Mutating a minibinder against a Rhodobacter 4a-hydroxytetrahydrobiopterin dehydratase

The starting design was a 66-residue, three-helix minibinder that laid its first helix across a mostly helical face of 4a-hydroxytetrahydrobiopterin dehydratase from an unclassified Rhodobacter. All structures here were predicted, and the binding outcomes were computed from them rather than measured.

Target: MSDQSFSSTICEACTIGAPSATPDELERFLALHSDWKLQAADDYRFLTRAYRFKNYAQALVFTNQVSAIAEAENHHPEITLAYGKATVQWWSHKIKNIHLSDLVFAARTDDIYQTLTIPKV

Starting design: SMSIKVEFYYLLVRSLLRKKKLSKKDKKFGRDLLKELKKAAGTKDPEGIKKAKDLLKQFREKVKSQ

Folding the sequences together gives this model.
Amino acid sequence: MSDQSFSSTICEACTIGAPSATPDELERFLALHSDWKLQAADDYRFLTRAYRFKNYAQALVFTNQVSAIAEAENHHPEITLAYGKATVQWWSHKIKNIHLSDLVFAARTDDIYQTLTIPKV
Amino acid sequence: SMSIKVEFYYLLVRSLLRKKKLSKKDKKFGRDLLKELKKAAGTKDPEGIKKAKDLLKQFREKVKSQ
Repeated sequence: MSDQSFSSTICEACTIGAPSATPDELERFLALHSDWKLQAADDYRFLTRAYRFKNYAQALVFTNQVSAIAEAENHHPEITLAYGKATVQWWSHKIKNIHLSDLVFAARTDDIYQTLTIPKV
Repeated sequence: SMSIKVEFYYLLVRSLLRKKKLSKKDKKFGRDLLKELKKAAGTKDPEGIKKAKDLLKQFREKVKSQ
């Protein structure tokens, strides 16, 4: 779980005219978080990752935990929930593109998945 | 803003520490850098931010050479 001192300043992406993430920032992120893909729709760009689970219940717990941090920070993804799978998309609606906060939240989404699926012995 | 940029680099360094095989010395350097990045995010101190940027540059060179 990321440090709470970072969470109070995340909602920059909520402003019209906020800058998009730079190509360098995107490249650095994707090199270390290679399960995320950068994709384009008709009029926006987004980060997307599909997560696999053993059943629907585990996917639902994941979805609820991602939703909880999204609501706490007032920065929200699109989530598609299916049996054994959740697909998460991060992008900033006000700029129709990827803001630096979307990269941060994508990394936090990975943290949630790791906590739920990787045993800590 | 400066706060979100610092958080981004914090998460990148953390990912490097998790995913790269680093020497014990370089792992300690990276952990100390995480502390400096967290401190810089909380204080808005220009000296603290400069220190964190300098350490980040050094860390990137260490990791690049491995």

On helix 1, the binder's Ile4, Phe8 and Leu11 covered a hydrophobic patch formed by target Phe29, Leu100, Leu103, Val104 and Ala107. Binder Lys5 paired with target Glu25, and binder Arg14 and Arg18 with target Asp111, while the far end of the helix passed over target Leu32 and His33. Helix 2 touched target Phe6, and helix 3 reached target Arg28. Each trial mutated the best design so far, called the reference.

1. S1K and F8W changed binder Ser1, whose backbone hydrogen-bonded to target Glu12, and Phe8, which sat against target Glu25, Phe29, Leu100 and Leu103. Once both were introduced, the predicted interaction weakened, and they were dropped. Trp8 kept the same neighbours, but Lys1 found no lasting partner, the binder shifted, and its Glu7 and Ala41 left target Phe6. The larger ring may have displaced the helix, though neither mutation was tested alone.

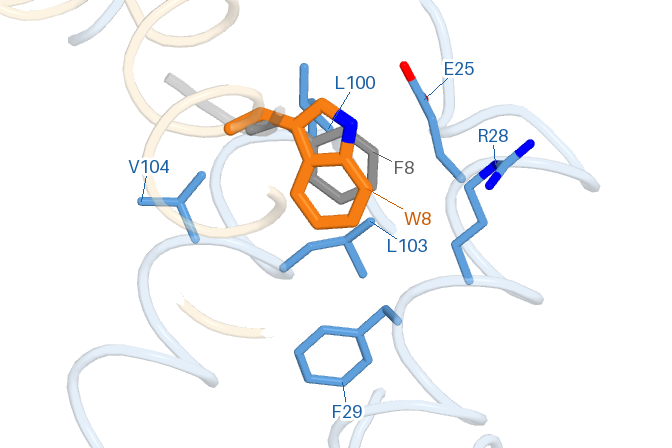
F8W beside target Glu25, Phe29, Leu100 and Leu103, with the old side chain gray, the new one orange and target residues blue. Each close-up shows one of several predicted models, with close polar atoms joined by dashes; the description keeps to bonds found in a majority of the models.

2. S15Q and L16A replaced two binder residues resting on target Leu32, with Ser15 also hydrogen-bonded to target His33. When they were applied, contact with the target was predicted to strengthen, and this variant became the reference. Gln15 lay against both target residues and hydrogen-bonded to the Leu32 backbone, a bond that binder Lys19 gave up. Ala16 only grazed Leu32. Glutamine's longer reach may suit this edge of the site, but the credit belongs to the pair.

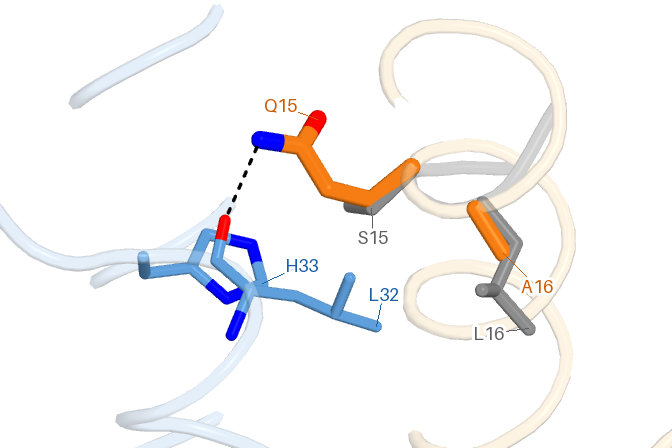
S15Q and L16A beside target Leu32 and His33.

3. E61D shortened a helix 3 glutamate that had no stable contact with the target. The variant was predicted to bind about as strongly as the reference and was not kept. Asp61 also stayed clear of the target, which probably explains the result. Elsewhere, the salt bridge from binder Lys5 to target Glu25 disappeared, and binder Ser1 regained its backbone bond to target Glu12.

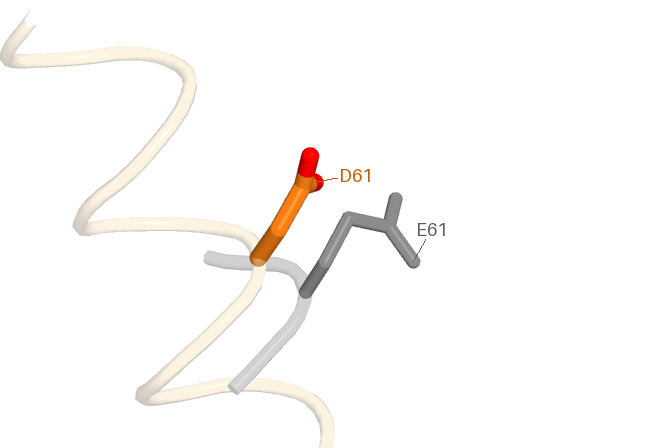
E61D, with no target residue near enough to draw.

4. I4V trimmed binder Ile4, which in this reference touched target Ser101 and Val104. It produced essentially no net change in predicted binding, so isoleucine stayed. Val4 settled on target Leu100 instead, and the binder's Lys5 salt bridge was again lost. The patch apparently accepted a smaller branched hydrophobic residue.

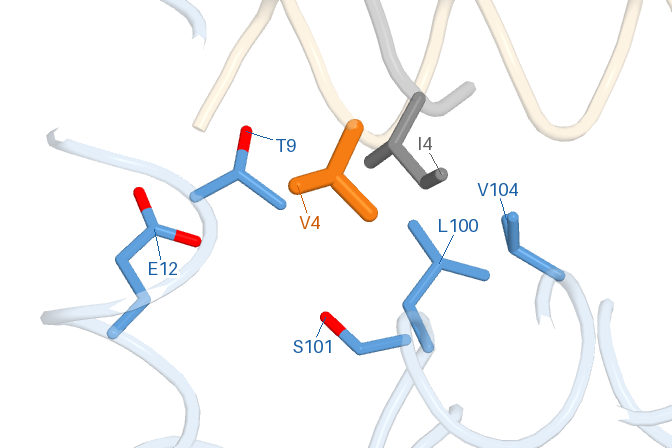
I4V near target Leu100, Ser101 and Val104.

5. K5N removed the binder lysine that paired with target Glu25 and leaned on target Leu100. With it in place, the modelled interaction weakened sharply, and the reference stood. The variant could not be placed on the target with confidence. Losing the salt bridge is an incomplete explanation, since trials 3 and 4 lost it without a net cost. Lysine's long side chain, its overall charge or its greater helix propensity may have mattered.

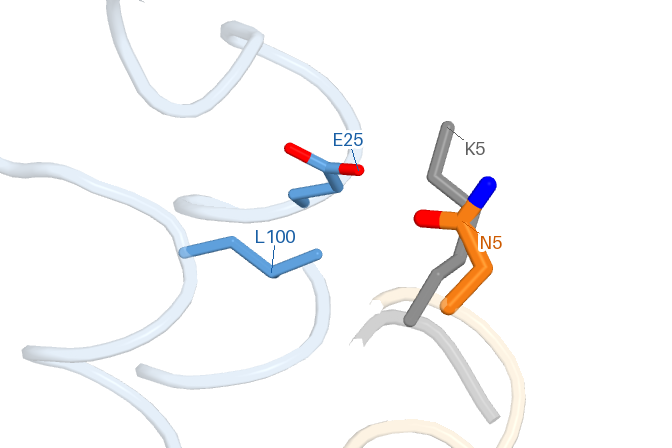
K5N laid onto the earlier design's pose, with target Glu25 and Leu100.

6. I4P and R14Q altered binder Ile4, on target Ser101 and Val104, and binder Arg14, salt-bridged to target Asp111. With both applied, binding was expected to weaken greatly, and neither was kept. No reliable binding arrangement emerged. Proline lacks a backbone NH and could have distorted the start of helix 1, but this trial could not separate that from the lost charge.

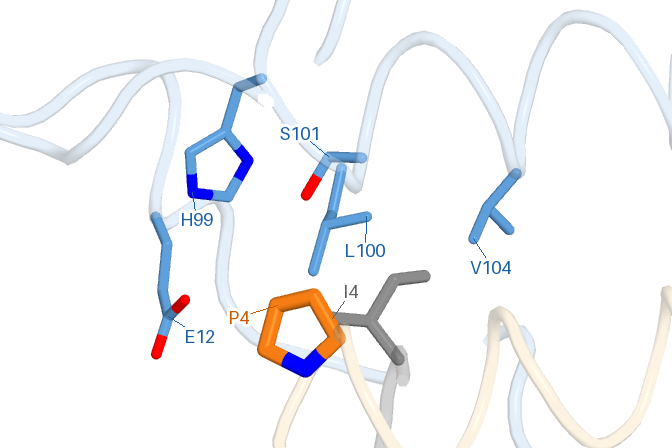
I4P near target Glu12, Leu100, Ser101 and Val104.

7. F8K and K20M replaced the binder's ring among target Glu25, Phe29, Leu100 and Leu103, along with a loop lysine that just brushed target Leu32. This variant was predicted to bind far less strongly than the reference and was discarded. Its position on the target was uncertain. Putting a charge into the hydrophobic patch is the likelier cause, although K20M may have contributed.

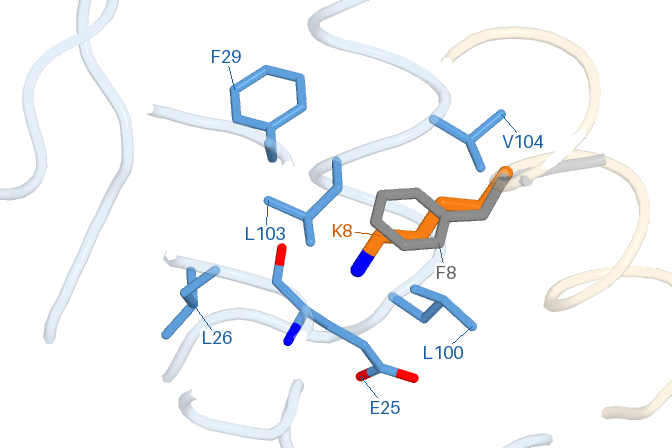
F8K laid onto the earlier design's pose, with target Glu25, Phe29, Leu100 and Leu103.

8. R60V removed a helix 3 arginine that lay against target Arg28, positive charge beside positive charge. Introduced into the reference, it left computed binding about the same and was not adopted. Val60 hardly reached Arg28. Binder Ala16 and Lys20 closed onto target Leu32, but binder Lys64 now approached Arg28, so one repulsion may simply have replaced another.

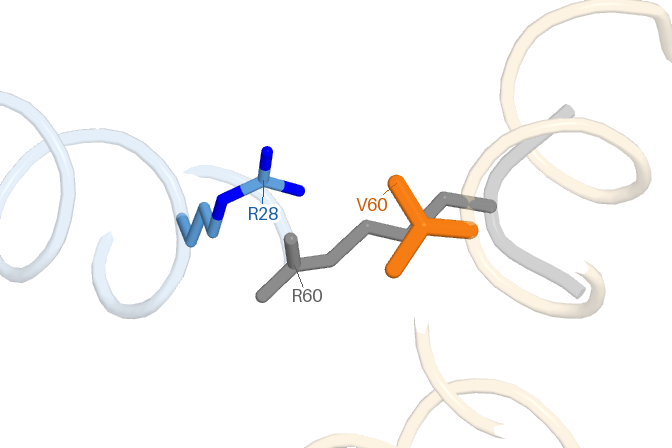
R60V beside target Arg28.

9. I4W and A16L enlarged binder Ile4, on target Ser101 and Val104, and Ala16, at the fringe of target Leu32. Once they were introduced, the predicted interaction weakened substantially, and both were dropped. Trp4 spread over target His99, Leu100, Ser101, Val104 and Phe105, and Leu16 met Leu32, but the binder shifted and its Lys5 salt bridge broke. The added bulk, at either position, may have spoiled the seating despite touching more of the target.

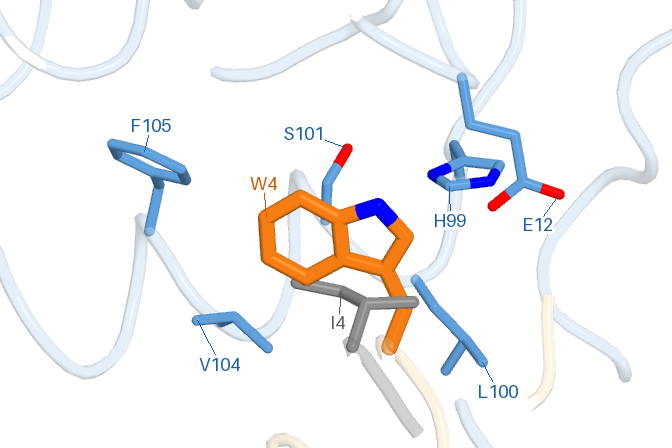
I4W among target His99, Leu100, Ser101, Val104 and Phe105.

10. K64L changed a lysine near the end of helix 3 that had no consistent target contact in the reference. When it was applied, binding was predicted to strengthen, making this the new reference. Leu64 only skimmed target Arg28 and Leu32, while binder Lys20 came to rest on Leu32. Such light contacts explain little, but an uncharged, hydrophobic side chain plausibly suited those neighbours better.

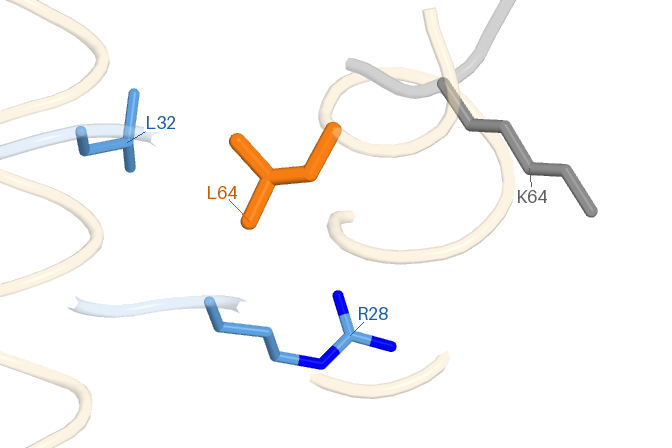
K64L near target Arg28 and Leu32, with the old binder laid onto the new pose.

11. F8Y added a hydroxyl to the binder ring lying on target Glu25, Phe29, Leu100 and Leu103. In the model, the variant bound about as strongly as the reference, so phenylalanine remained. Tyr8 hydrogen-bonded to the Glu25 backbone and kept the other contacts except Phe29. The new bond and the lost packing may have cancelled.

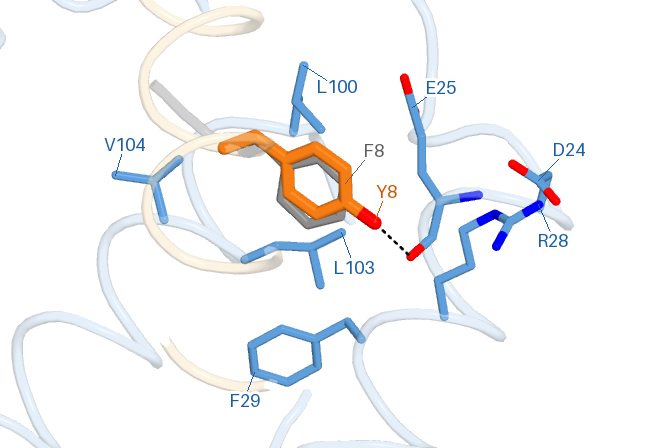
F8Y among target Glu25, Phe29, Leu100 and Leu103.

12. R60V was tried again, now alongside Leu64, with binder Arg60 still pressed against target Arg28. It produced a gain in predicted binding and was carried forward. Val60 packed against Arg28, binder Tyr9 hydrogen-bonded to that arginine, and binder Phe8 and Ala16 picked up target Val104 and Leu32, respectively. Unlike in trial 8, there was no Lys64 to move in, which probably let the relief from repulsion count.

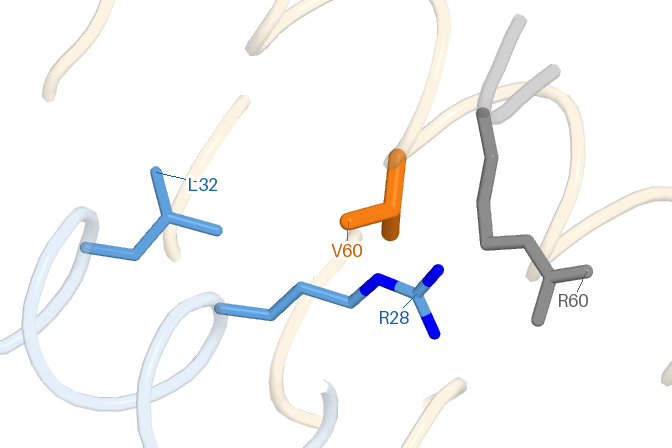
R60V near target Arg28 and Leu32.

13. I4N and F8I changed binder Ile4, by now on target Ile10, Leu100, Ser101 and Val104, and binder Phe8, on target Glu25, Phe29, Leu100, Leu103 and Val104. With both introduced, the computed interaction weakened severely, and the reference was retained. No dependable complex was predicted. Making one anchor polar while removing the other's ring probably undermined the hydrophobic packing, though their separate shares are unknown.

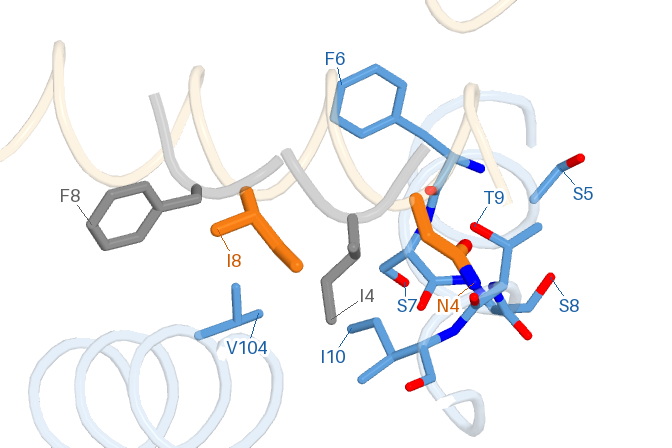
F8I and I4N laid onto the earlier design's pose, with target Phe6, Thr9, Ile10 and Val104.

14. R18H and E61D altered binder Arg18, bonded to target Asp111 and Gln114, and binder Glu61, which now formed a salt bridge with target Arg28. When they were applied, binding was expected to persist roughly unchanged, and neither was kept. His18 lost Asp111 but still hydrogen-bonded to Gln114, Asp61 preserved its salt bridge, and binder Tyr9 gained packing on Arg28. The Arg18 salt bridge therefore looked dispensable in this setting.

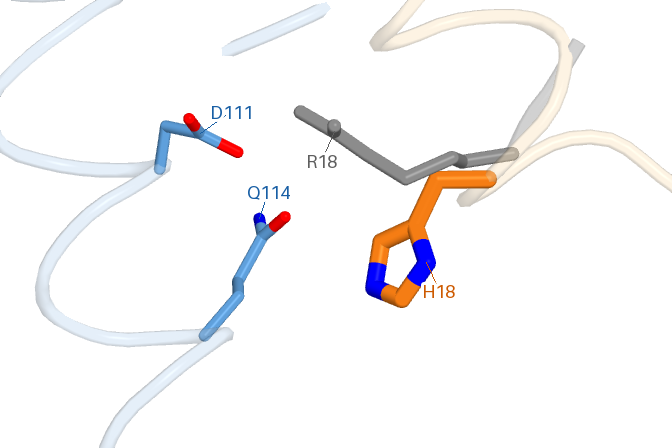
R18H beside target Asp111 and Gln114.

15. R14Q, this time alone, replaced the other binder arginine paired with target Asp111. The variant's predicted binding roughly matched the reference, which stayed as it was. Gln14 made no persistent contact, and binder Ser1 lost its bond to target Glu12. Binder Arg18 may have been enough for Asp111. This also points toward proline as the problem in trial 6, although the background differed.

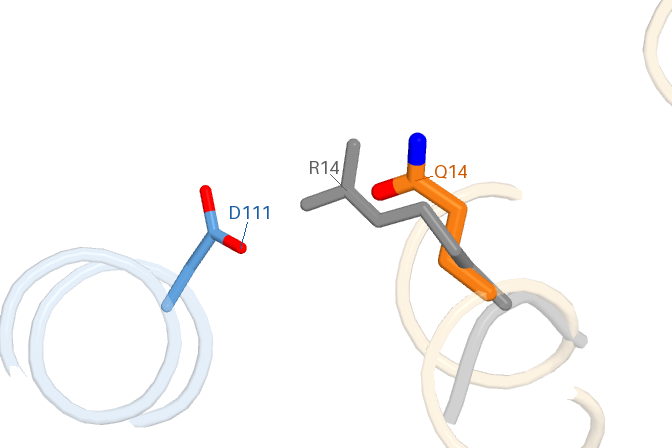
R14Q beside target Asp111.

16. I49Q replaced a helix 3 isoleucine with no regular target contact. It produced a loss in predicted binding and was dropped. Gln49 did not engage the target either, yet the contacts that binder Phe8, Tyr9 and Ala16 had gained in trial 12 vanished. The effect was presumably indirect, perhaps through disturbed packing between the binder's own helices.

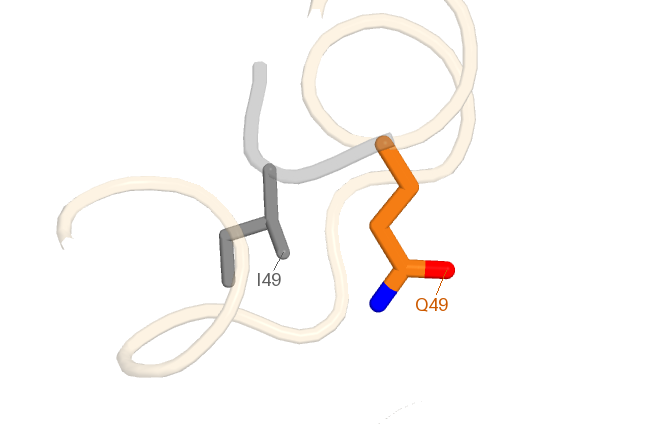
I49Q, with no target residue near enough to draw.

The best design came from trial 12 and carried S15Q, L16A, R60V and K64L. Its predicted binding was far better than the starting design's, and its interface was modelled with confidence.

Final design: SMSIKVEFYYLLVRQALRKKKLSKKDKKFGRDLLKELKKAAGTKDPEGIKKAKDLLKQFVEKVLSQ

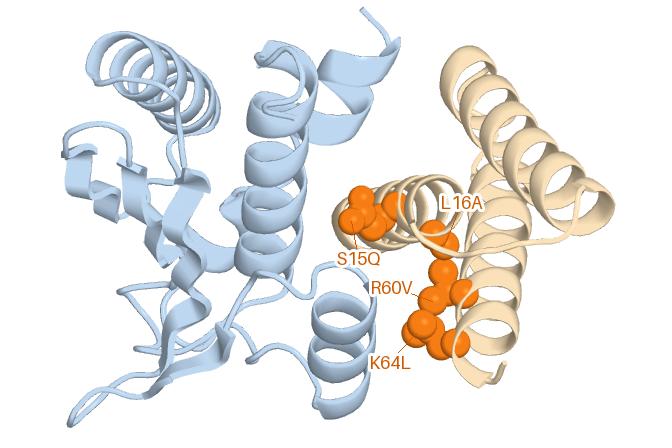
The final complex, with the target pale blue, the binder pale orange and side chains that differ from the start as orange spheres.

For this target, the predictions favored a helix with well-fitted hydrophobic residues over the patch around target Leu100 and Val104. That meant isoleucine or valine at binder position 4, phenylalanine or tyrosine at 8, and lysine retained at 5. Binder Leu11 also covered the patch but was never varied. Near target Leu32 and His33, they favored glutamine at 15 together with alanine at 16. Around target Arg28, they favored uncharged hydrophobic residues at 60 and 64 and accepted either acid at 61. Either binder arginine facing target Asp111 could be replaced while the other remained.

The predictions argued against asparagine at binder position 5 and against glutamine at 49, even though that position lay outside the interface. Tryptophan, proline or asparagine at 4 and tryptophan, lysine or isoleucine at 8 also looked worth avoiding, although each was tested only alongside a second mutation.